A binder for this site on the mRNA interferase MqsR had to solve a mixed chemical problem. Small alanine side chains and a glycine-containing loop offered little to grip, while the neighbouring lysine, glutamate and aspartate were costly to cover without supplying polar partners in place of water.

The target sequence was: MEKGTPHCKLPVVKALVEAGQVRATASAFSGARDLGIDDLDGMCAVVLALTGADFYKSMTTHADHRVWQDVYRGKTPCGDEVYLKLTVIDGVLIVSFKEL

The starting binder, a nanobody, was: QVQLVESGGGLVQAGDSLRLSCAASGRSGIVLGNGWFRQALGKEREFVAVILHETGVTYYTDSVKGRFTISRDNAKNTVYLQMNSLKPEDTAVYYCARKVLKGLRLVGEPEAYNYWGQGTQVTVSS

Co-folded model of the target and the binder:
């Protein structure tokens, strides 16, 4: 399922990141490395630069249709476009971080 | 390089109020938050309060909730700690601290903070 509004408000996501309550999947780290971002700090810099205008869609997982993930069109410091998927589950989880 | 300068400490009686100020200057990278810690004689430095940068969300240690308020004035690059209903147990050196995006750790940990002030003494007599 998909929807056109964020499941988690972006200010809430940013507050959790600022508080250090953030982690990323192995695939997000792999995608970040392909974009020249070597660590969680670099991924979080992209998250903290997001605005509401960067929101793309919210979607459920295949494994559980009750779990929503928000997708943003972010930018790296070098200006590369990023498909950034995240959810809030005991802090922020960056699920995907890859080239658009 | 960031400088943090605390002010507003002093000697007061139980039940009194004080307002601490922390003026920041210099370049610090991506700021995540500004906070206050305290260290009583013979004890480890403990978390008091933080205000997160983007959202202004605040966290407090349990022993100060309802009595202390952290706030900021972005135009003056200054963070405040309003301390009401002071108790002798609040006696400590109070340190201002700044958290930046340089290794992500939880806001309650001293290791989460990258820049520190020199401290200001608060003494609360009974």
């Amino acid at each position: 399922m998909e929807k056109g509004t964020p499941h988690c408000k972006l200010p809430v996501v940013k507050a959790l990141v600022e508080a250090g309550q953030v982690r990323a999947t192995a695939s997000a780290f792999s995608g970040a490395r392909d974009l020249g971002i070597d660590d969680l700090d670099g991924m979080c810099a992209v998250v903290l630069a997001l605005t509401g205008a960067d929101f793309y869609k919210s979607m459920t997982t295949h494994a559980d249709h009750r779990v929503w993930q928000d997708v943003y069109r972010g930018k790296t410091p070098c200006g590369d476009e990023v498909y950034l998927k995240l959810t809030v589950i005991d802090g922020v989880l960056i699920v995907s971080f890859k080239e658009l | 390089q960031v400088q943090l300068v605390e002010s507003g400490g002093g000697l007061v009686q139980a039940g009194d109020s004080l307002r601490l100020s922390c003026a920041a200057s210099g370049r610090s990278g991506i700021v995540l938050g500004n906070g206050w810690f305290r260290q009583a004689l013979g004890k480890e430095r403990e978390f008091v309060a933080v205000i997160l940068h983007e959202t202004g969300v605040t966290y407090y240690t349990d022993s100060v909730k309802g009595r202390f308020t952290i706030s900021r004035d972005n135009a003056k690059n200054t963070v405040y700690l309003q301390m009401n209903s002071l108790k002798p147990e609040d006696t400590a050196v109070y340190y201002c601290a700044r958290k930046v995006l340089k290794g992500l750790r939880l806001v309650g940990e001293p290791e989460a903070y990258n820049y520190w002030g020199q401290g200001t003494q608060v003494t609360v007599s009974s």

All structures and binding effects described here were computational predictions, not measurements. Residues are numbered sequentially along each chain, not by an antibody convention.

At the start, the nanobody's CDR2 loop lay against target Pro11, Lys14, Ala15, Glu18 and Ala19, and CDR1 also touched Glu18. CDR3 reached from target Ala19 to Leu40, Asp41, Cys44 and Ala45. Each variant carried mutations in the binder and was compared with its template, the best design up to that point.

The first variant combined Asn34 to Asp, Glu54 to Gln and Lys99 to Arg. Asn34 had no lasting target contact, Glu54 formed a salt bridge with target Lys14 but sat near Glu18, and Lys99 rested on Ala19. The binder bearing these mutations was predicted to outperform the starting design and became the template. Gln54 hydrogen-bonded to target Lys14 and the Leu48 backbone, Arg99 bonded to the Glu18 backbone, and Asp34 stayed off the interface. The neutral amide plausibly relieved repulsion from Glu18 while still partnering Lys14, although no mutation was tested alone.

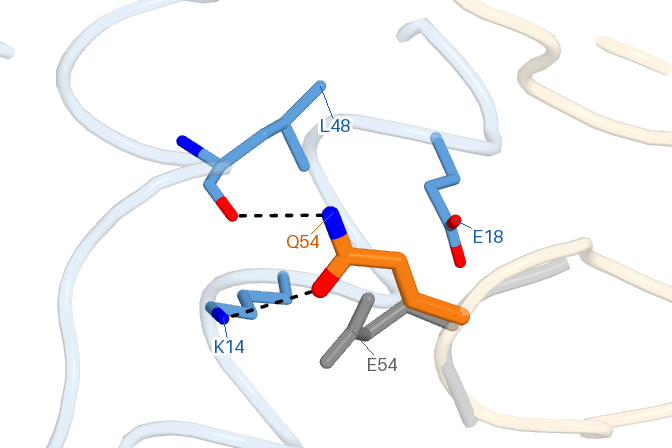
Glu54 to Gln, with the old side chain gray, the new one orange, and target Lys14, Glu18 and Leu48 blue. Dashes in these pictures mark polar contacts in a single prediction; the text counts only contacts that most of the models share.

Next came Leu52 to Phe, His53 to Arg and Gly103 to Asn. Leu52 lay against target Ala15 and Glu18, while the backbones of His53 and Gly103 bonded to Glu18 and Asp41, respectively. The computed outcome was a gain in binding, and all three were carried forward. Both backbone bonds persisted, Phe52 also reached target Ala19, and binder Leu104 exchanged its Leu40 contact for Gly20 and a backbone bond to Asp41. A broad ring may have covered the small alanines more fully.

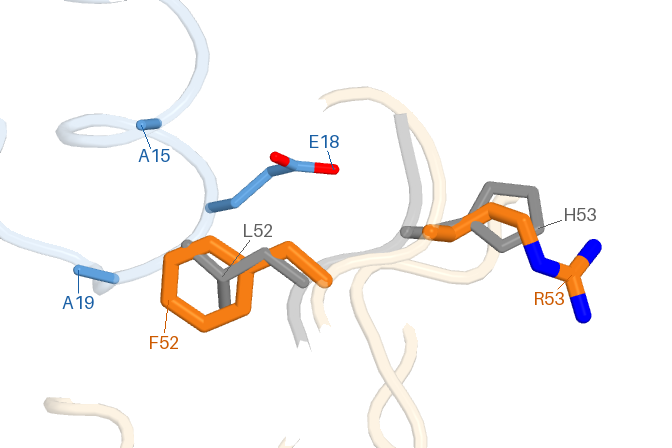
Leu52 to Phe and His53 to Arg, beside target Ala15, Glu18 and Ala19.

Val57 to Phe, Leu101 to Thr and Arg105 to Lys were made together. Leu101 nestled against target Asp41, Cys44 and Ala45, whereas Val57 only grazed Ala15, and Arg105 skimmed Ala19 and Gly20. With these mutations, binding was expected to be far poorer. No reliable placement of the binder emerged. Short, polar threonine may have sacrificed leucine's packing, or phenylalanine may have crowded the helix.

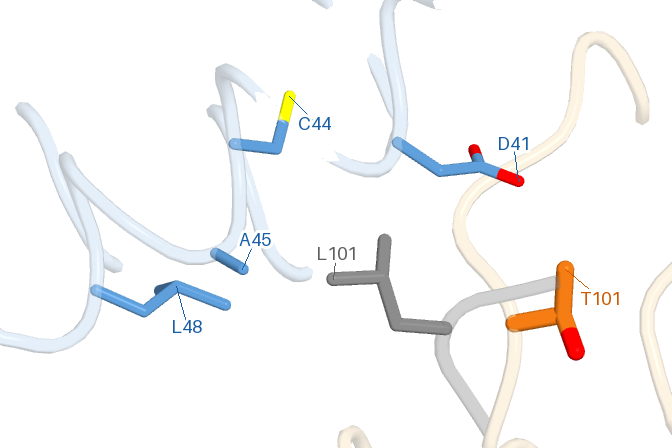
Leu101 to Thr, laid onto the template's pose, with target Asp41, Cys44, Ala45 and Leu48.

Phe52 to Leu, Arg99 to Lys and Asn103 to Gly restored starting residues. Phe52 had covered target Ala15, Glu18 and Ala19, while Arg99 bonded to the Glu18 backbone and Asn103 to Asp41. Here predicted binding worsened. Leu52 fell short of target Ala19, Lys99 traded the hydrogen bond for contact with Ala19, and binder Leu104 lost its bond to Asp41. Any of these could have contributed.

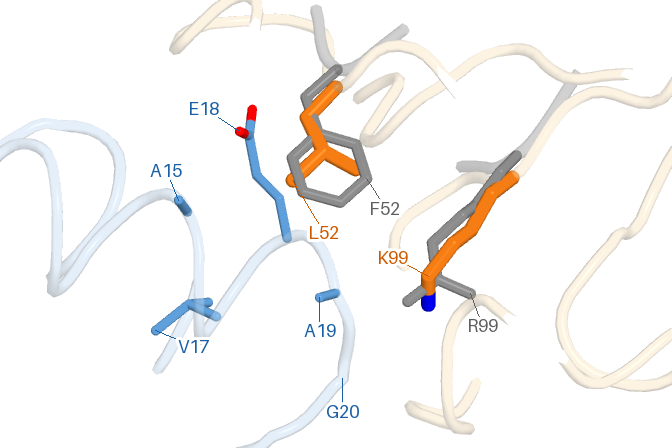
Phe52 to Leu and Arg99 to Lys, with target Ala15 and Val17 through Gly20.

Another variant carried Tyr59 to Pro, Leu106 to Phe and Asn114 to His. Of the old residues, only Leu106 met the target, brushing Ala19, Gly20 and Gln21. This binder outperformed the template in the predictions and replaced it. Phe106 settled against target Gln21, while Pro59 and His114 made no stable contact. Better coverage of the target loop was a reasonable explanation, though indirect effects of the other mutations remained possible.

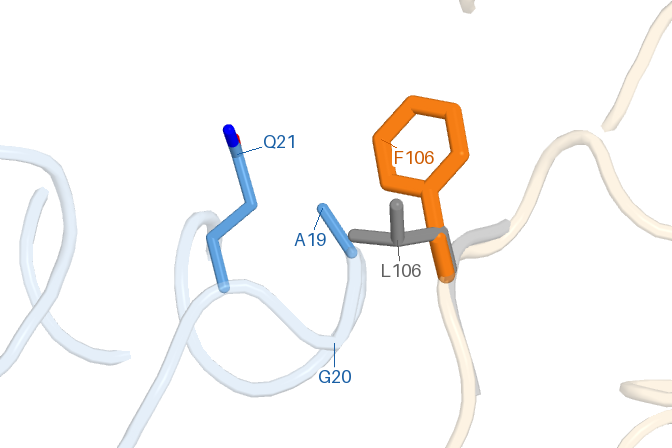
Leu106 to Phe, beside target Ala19, Gly20 and Gln21.

Leu32 to Asn, Thr55 to Tyr and Val57 to Met followed. Thr55 fitted against target Lys14, Ala15 and Glu18, bonding to Glu18 through both backbone and hydroxyl; the other two made only glancing contact. The outcome was a large predicted loss of binding. The complex could not be modelled with confidence, but tyrosine was plausibly too bulky for threonine's place on the helix.

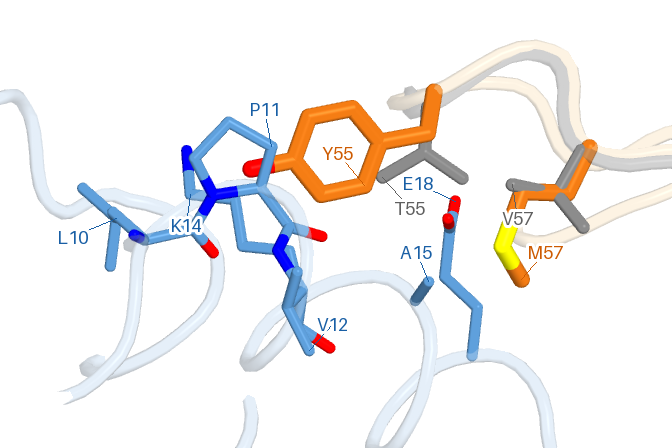
Thr55 to Tyr and Val57 to Met, overlaid on the template's pose near target Pro11, Lys14, Ala15 and Glu18.

Phe52 to Trp, Phe106 to Leu and Val107 to Ile resized hydrophobic side chains. Phe52 lay on the target helix, Phe106 on Gln21, and Val107 on Ala19, with which it shared a backbone-to-backbone hydrogen bond. Once these were changed, binding was computed to be much poorer. No dependable pose resulted. Tryptophan or isoleucine may have overfilled the space around target Ala19, since conserving chemistry does not conserve shape.

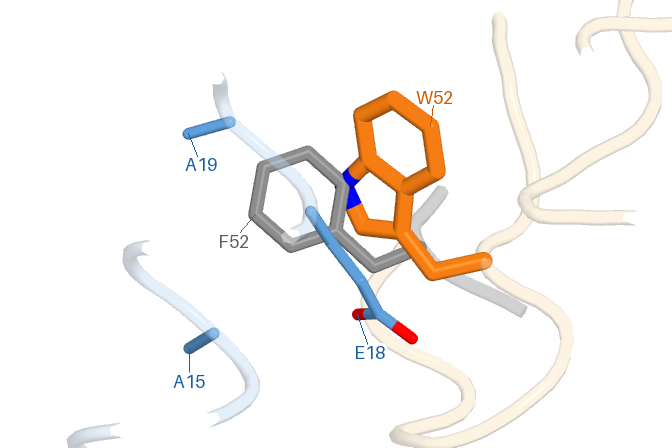
Phe52 to Trp, with target Ala15, Glu18 and Ala19.

Phe52 to Leu and Arg99 to Lys were then combined with Phe106 to Leu, at the contacts with the target's alanine patch (Ala15 and Ala19), Glu18 backbone and Gln21. For this combination, modelled binding worsened. Lys99 kept the hydrogen bond and Leu106 still met Gln21, but Leu52 held only Glu18. Uncovering the alanines was the most visible candidate for the cost.

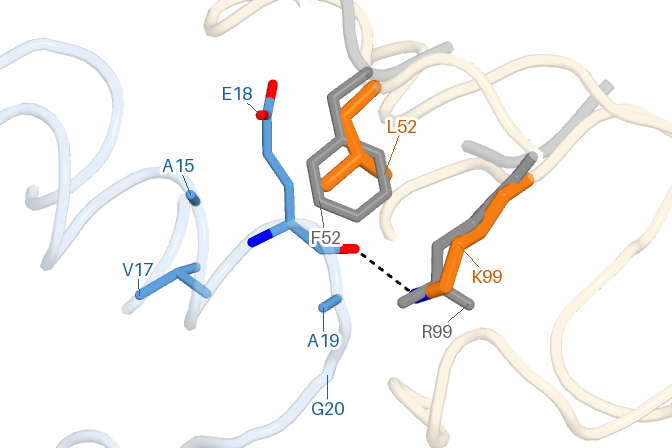
Phe52 to Leu and Arg99 to Lys, near target Ala15, Val17, Glu18, Ala19 and Gly20.

Leu101 to Pro, Leu104 to Phe and Arg105 to Asn all fell in CDR3. Leu101 covered target Asp41, Cys44 and Ala45, Leu104 touched Gly20 and bonded to Asp41, and Arg105 made marginal contact. The resulting binder was predicted to underperform the template badly. Its position was uncertain. Proline restricts the backbone and might have distorted the stretch facing Asp41.

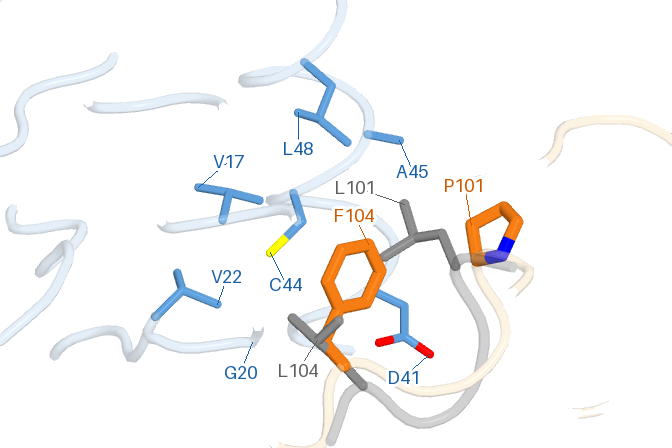
Leu104 to Phe and Leu101 to Pro, near target Gly20, Asp41, Cys44 and Ala45.

Phe52 to Asn, Asn103 to Arg and Phe106 to His altered residues that met the target's alanine patch, Asp41 and Gln21, respectively. The computed result was a steep loss of binding. With no trustworthy structure to inspect, one could only suspect that polar side chains replaced the phenyl rings poorly, or that arginine disturbed CDR3.

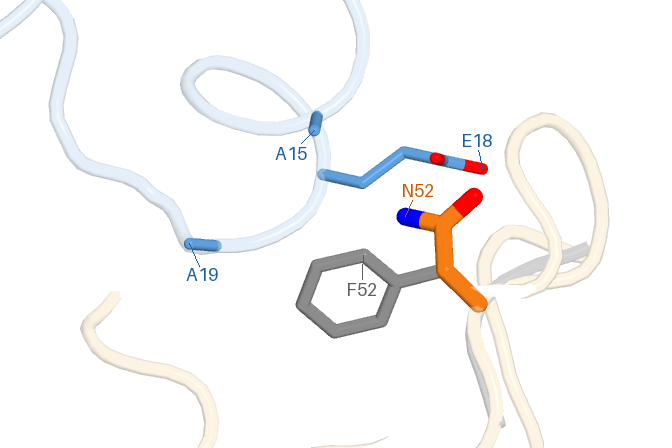
Phe52 to Asn, placed on the template's pose, with target Ala15, Glu18 and Ala19.

Ser28 to Thr accompanied Asn103 to Gly and Leu104 to Gly. Ser28 lay off the interface, the other two bonded to target Asp41 through their backbones, and Leu104 also leaned on Gly20. With these changes, binding was expected to be far weaker. Thr28 remained uninvolved and Gly103 kept its bond, but Gly104 lost its own and scarcely reached Gly20. Adjacent glycines probably loosened the loop as well as removing packing surface.

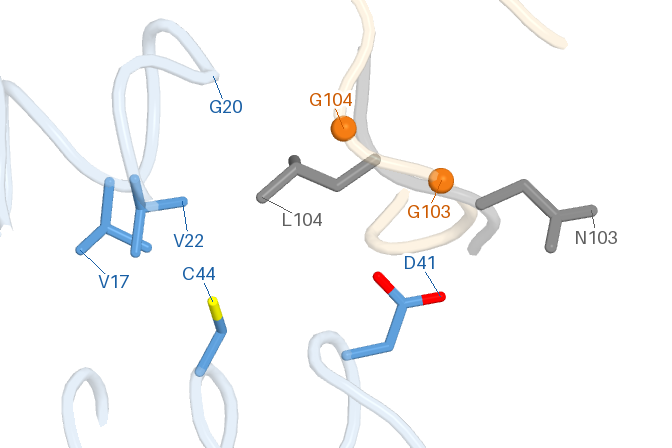
Leu104 to Gly and Asn103 to Gly, with target Val17, Gly20, Val22, Asp41 and Cys44.

Gln54 to Ser was tried with Phe52 to Leu and Asn103 to Gly. Gln54 had bridged target Lys14 and Leu48, while Phe52 covered the alanine patch and Asn103 bonded to Asp41. In this case predicted binding worsened sharply. Ser54 bonded to target Glu18 but no longer to Lys14 or Leu48, Leu52 lost Ala19, and binder Thr55 lost its bonds to Glu18. Serine seemed too short for the bridge and may have displaced its neighbour as Glu18's partner.

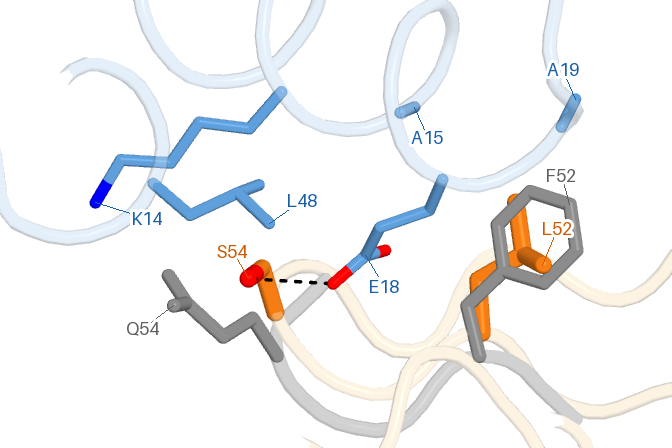
Gln54 to Ser and Phe52 to Leu, with target Lys14, Ala15, Glu18, Ala19 and Leu48.

Thr55 to Arg, Asn103 to Asp and Leu104 to Trp changed a partner of target Glu18 and the residues bonded to Asp41. The binder bearing them fell far below the template in predicted binding. It found no convincing pose. Arginine near target Lys14 and aspartate near Asp41 could each have brought like charges together, and tryptophan added considerable bulk.

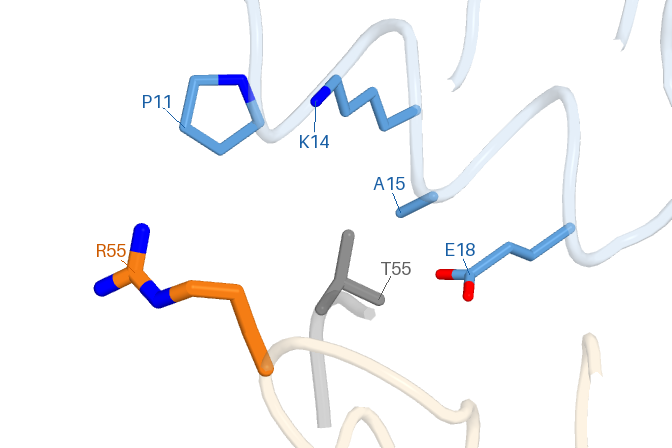
Thr55 to Arg, superimposed on the template's pose, with target Pro11, Lys14, Ala15 and Glu18.

Ile30 to Gly, Arg53 to Tyr and Val57 to Thr came next. Ile30 rested on target Ala45, the Arg53 backbone bonded to Glu18, and Val57 grazed Ala15. The modelled outcome was a large loss of binding. Tyr53 and Thr57 preserved the old contacts, while Gly30 left the target. Losing Ala45 may have mattered, but the contacts hardly explained so large an effect.

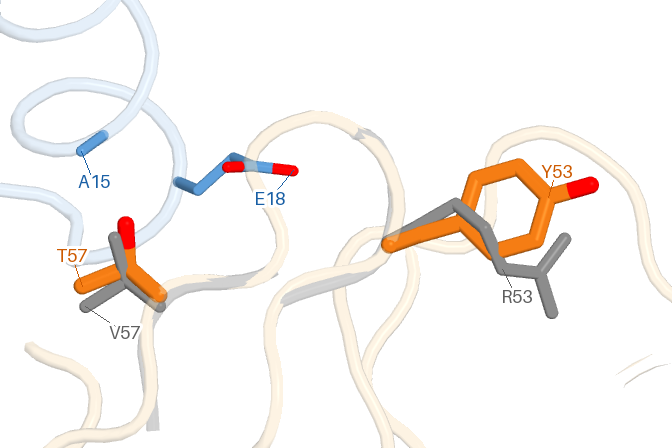
Arg53 to Tyr and Val57 to Thr, beside target Ala15 and Glu18.

Leu32 to Ala, Arg99 to Met and Asn103 to His formed another variant. Leu32 brushed target Glu18 and Leu48, Arg99 bonded to the Glu18 backbone, and Asn103 to Asp41. After these mutations, binding was expected to be much poorer. The binder could not be placed reliably. Methionine's side chain cannot donate arginine's hydrogen bond, which offered one possible cause.

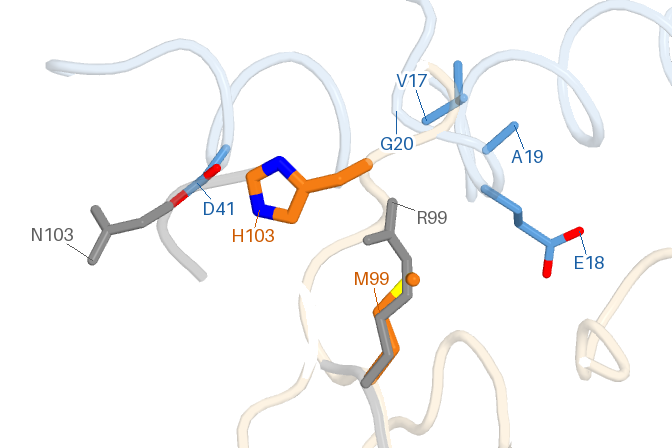
Arg99 to Met and Asn103 to His, laid onto the template's pose, with target Val17 through Gly20 and Asp41.

Leu32 to Tyr, Phe52 to Val and Phe106 to Leu added a ring at a light contact with target Glu18 and Leu48 and removed those on the alanine patch and Gln21. Here computed binding deteriorated greatly. No credible pose was obtained, so lost coverage and crowding by tyrosine both remained conjectures.

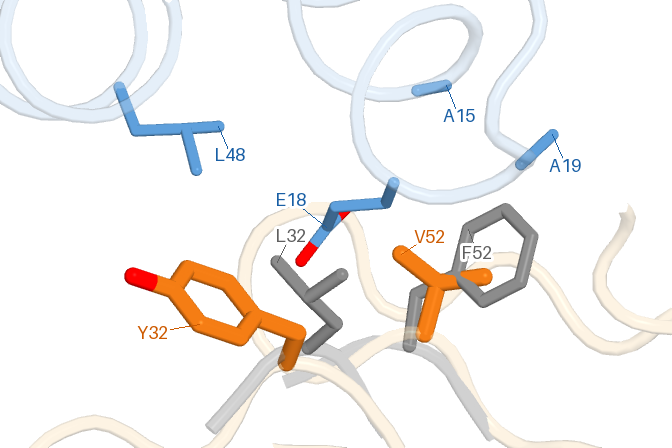
Leu32 to Tyr and Phe52 to Val, set on the template's pose, with target Ala15, Glu18, Ala19 and Leu48.

Gln54 to Asp was joined by Leu104 to Gly and Arg105 to Glu. Gln54 engaged target Lys14, Glu18 and Leu48, Leu104 met Gly20 and Asp41, and Arg105 skimmed Ala19 and Gly20. This binder was predicted to underperform the template by a wide margin. Its contacts were unresolved, but aspartate may have revived the repulsion from Glu18 while glycine loosened CDR3.

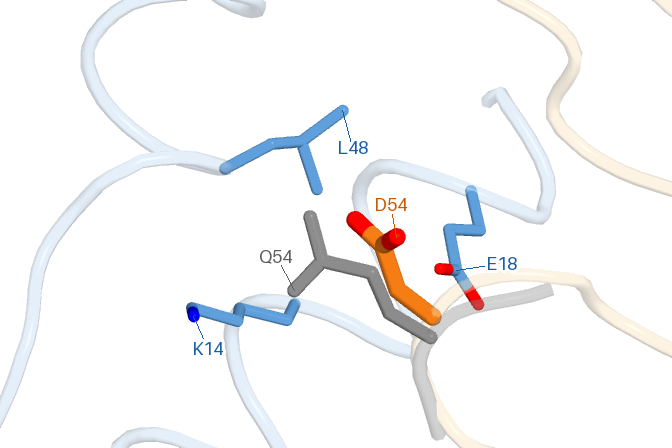
Gln54 to Asp, with target Lys14, Glu18 and Leu48.

Phe52 to Gly, Lys102 to Arg and Val107 to Ala were also combined. Phe52 covered the alanine patch, Lys102 lightly touched target Asp41, and Val107 held Ala19. The predicted outcome was a loss of binding. Gly52 merely grazed Glu18, Arg102 and Ala107 kept the old contacts, and binder Val57 and Leu104 gained packing against Ala15 and Val22, respectively. That packing may have softened the loss. Because a pose survived without any side chain at 52, the steeper declines could not be blamed simply on removing the ring.

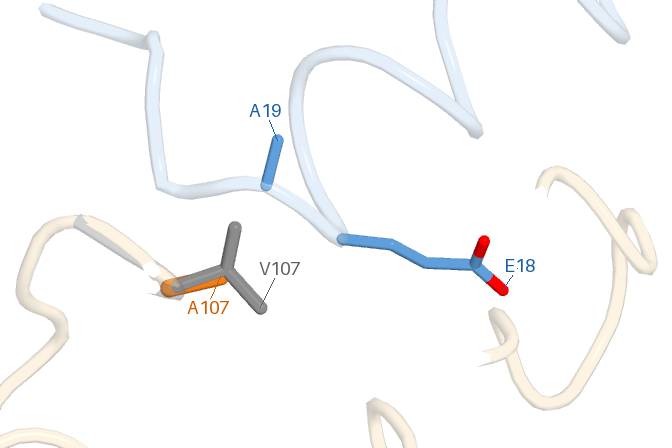
Val107 to Ala, beside target Glu18 and Ala19.

The best design overall was the fifth variant, predicted to bind far better than the start. It carried Asp34, Phe52, Arg53, Gln54, Pro59, Arg99, Asn103, Phe106 and His114.

Its sequence was: QVQLVESGGGLVQAGDSLRLSCAASGRSGIVLGDGWFRQALGKEREFVAVIFRQTGVTPYTDSVKGRFTISRDNAKNTVYLQMNSLKPEDTAVYYCARRVLKNLRFVGEPEAYHYWGQGTQVTVSS

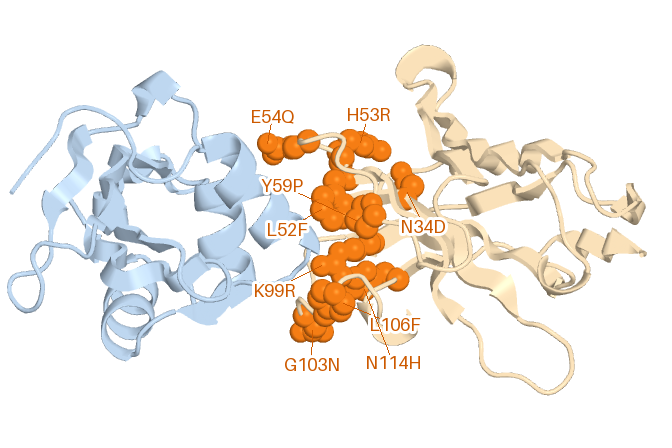
The final complex, with the target pale blue, the binder pale orange and side chains that differ from the start as orange spheres.

Taken together, the predictions favored a binder that surrounded target Glu18 with hydrogen bonds and covered the small residues nearby with hydrophobic side chains. In CDR2 this meant a phenyl ring at 52, a neutral amide at 54 long enough to span Lys14 and Leu48, and a compact hydroxyl-bearing residue at 55. In CDR3 it meant a donor such as arginine at 99, leucines at 101 and 104, and probably phenylalanine at 106, with Ile30 of CDR1 helping to cover target Ala45. The backbones at binder positions 103, 104 and 107 anchored the loop to target Asp41 and Ala19.

The predictions disfavored an acid at 54, bulk at 55, tryptophan or smaller residues at 52, threonine or proline at 101, and glycine or large rings at 104. Since every mutation came with companions, each of these preferences remained an inference from combinations.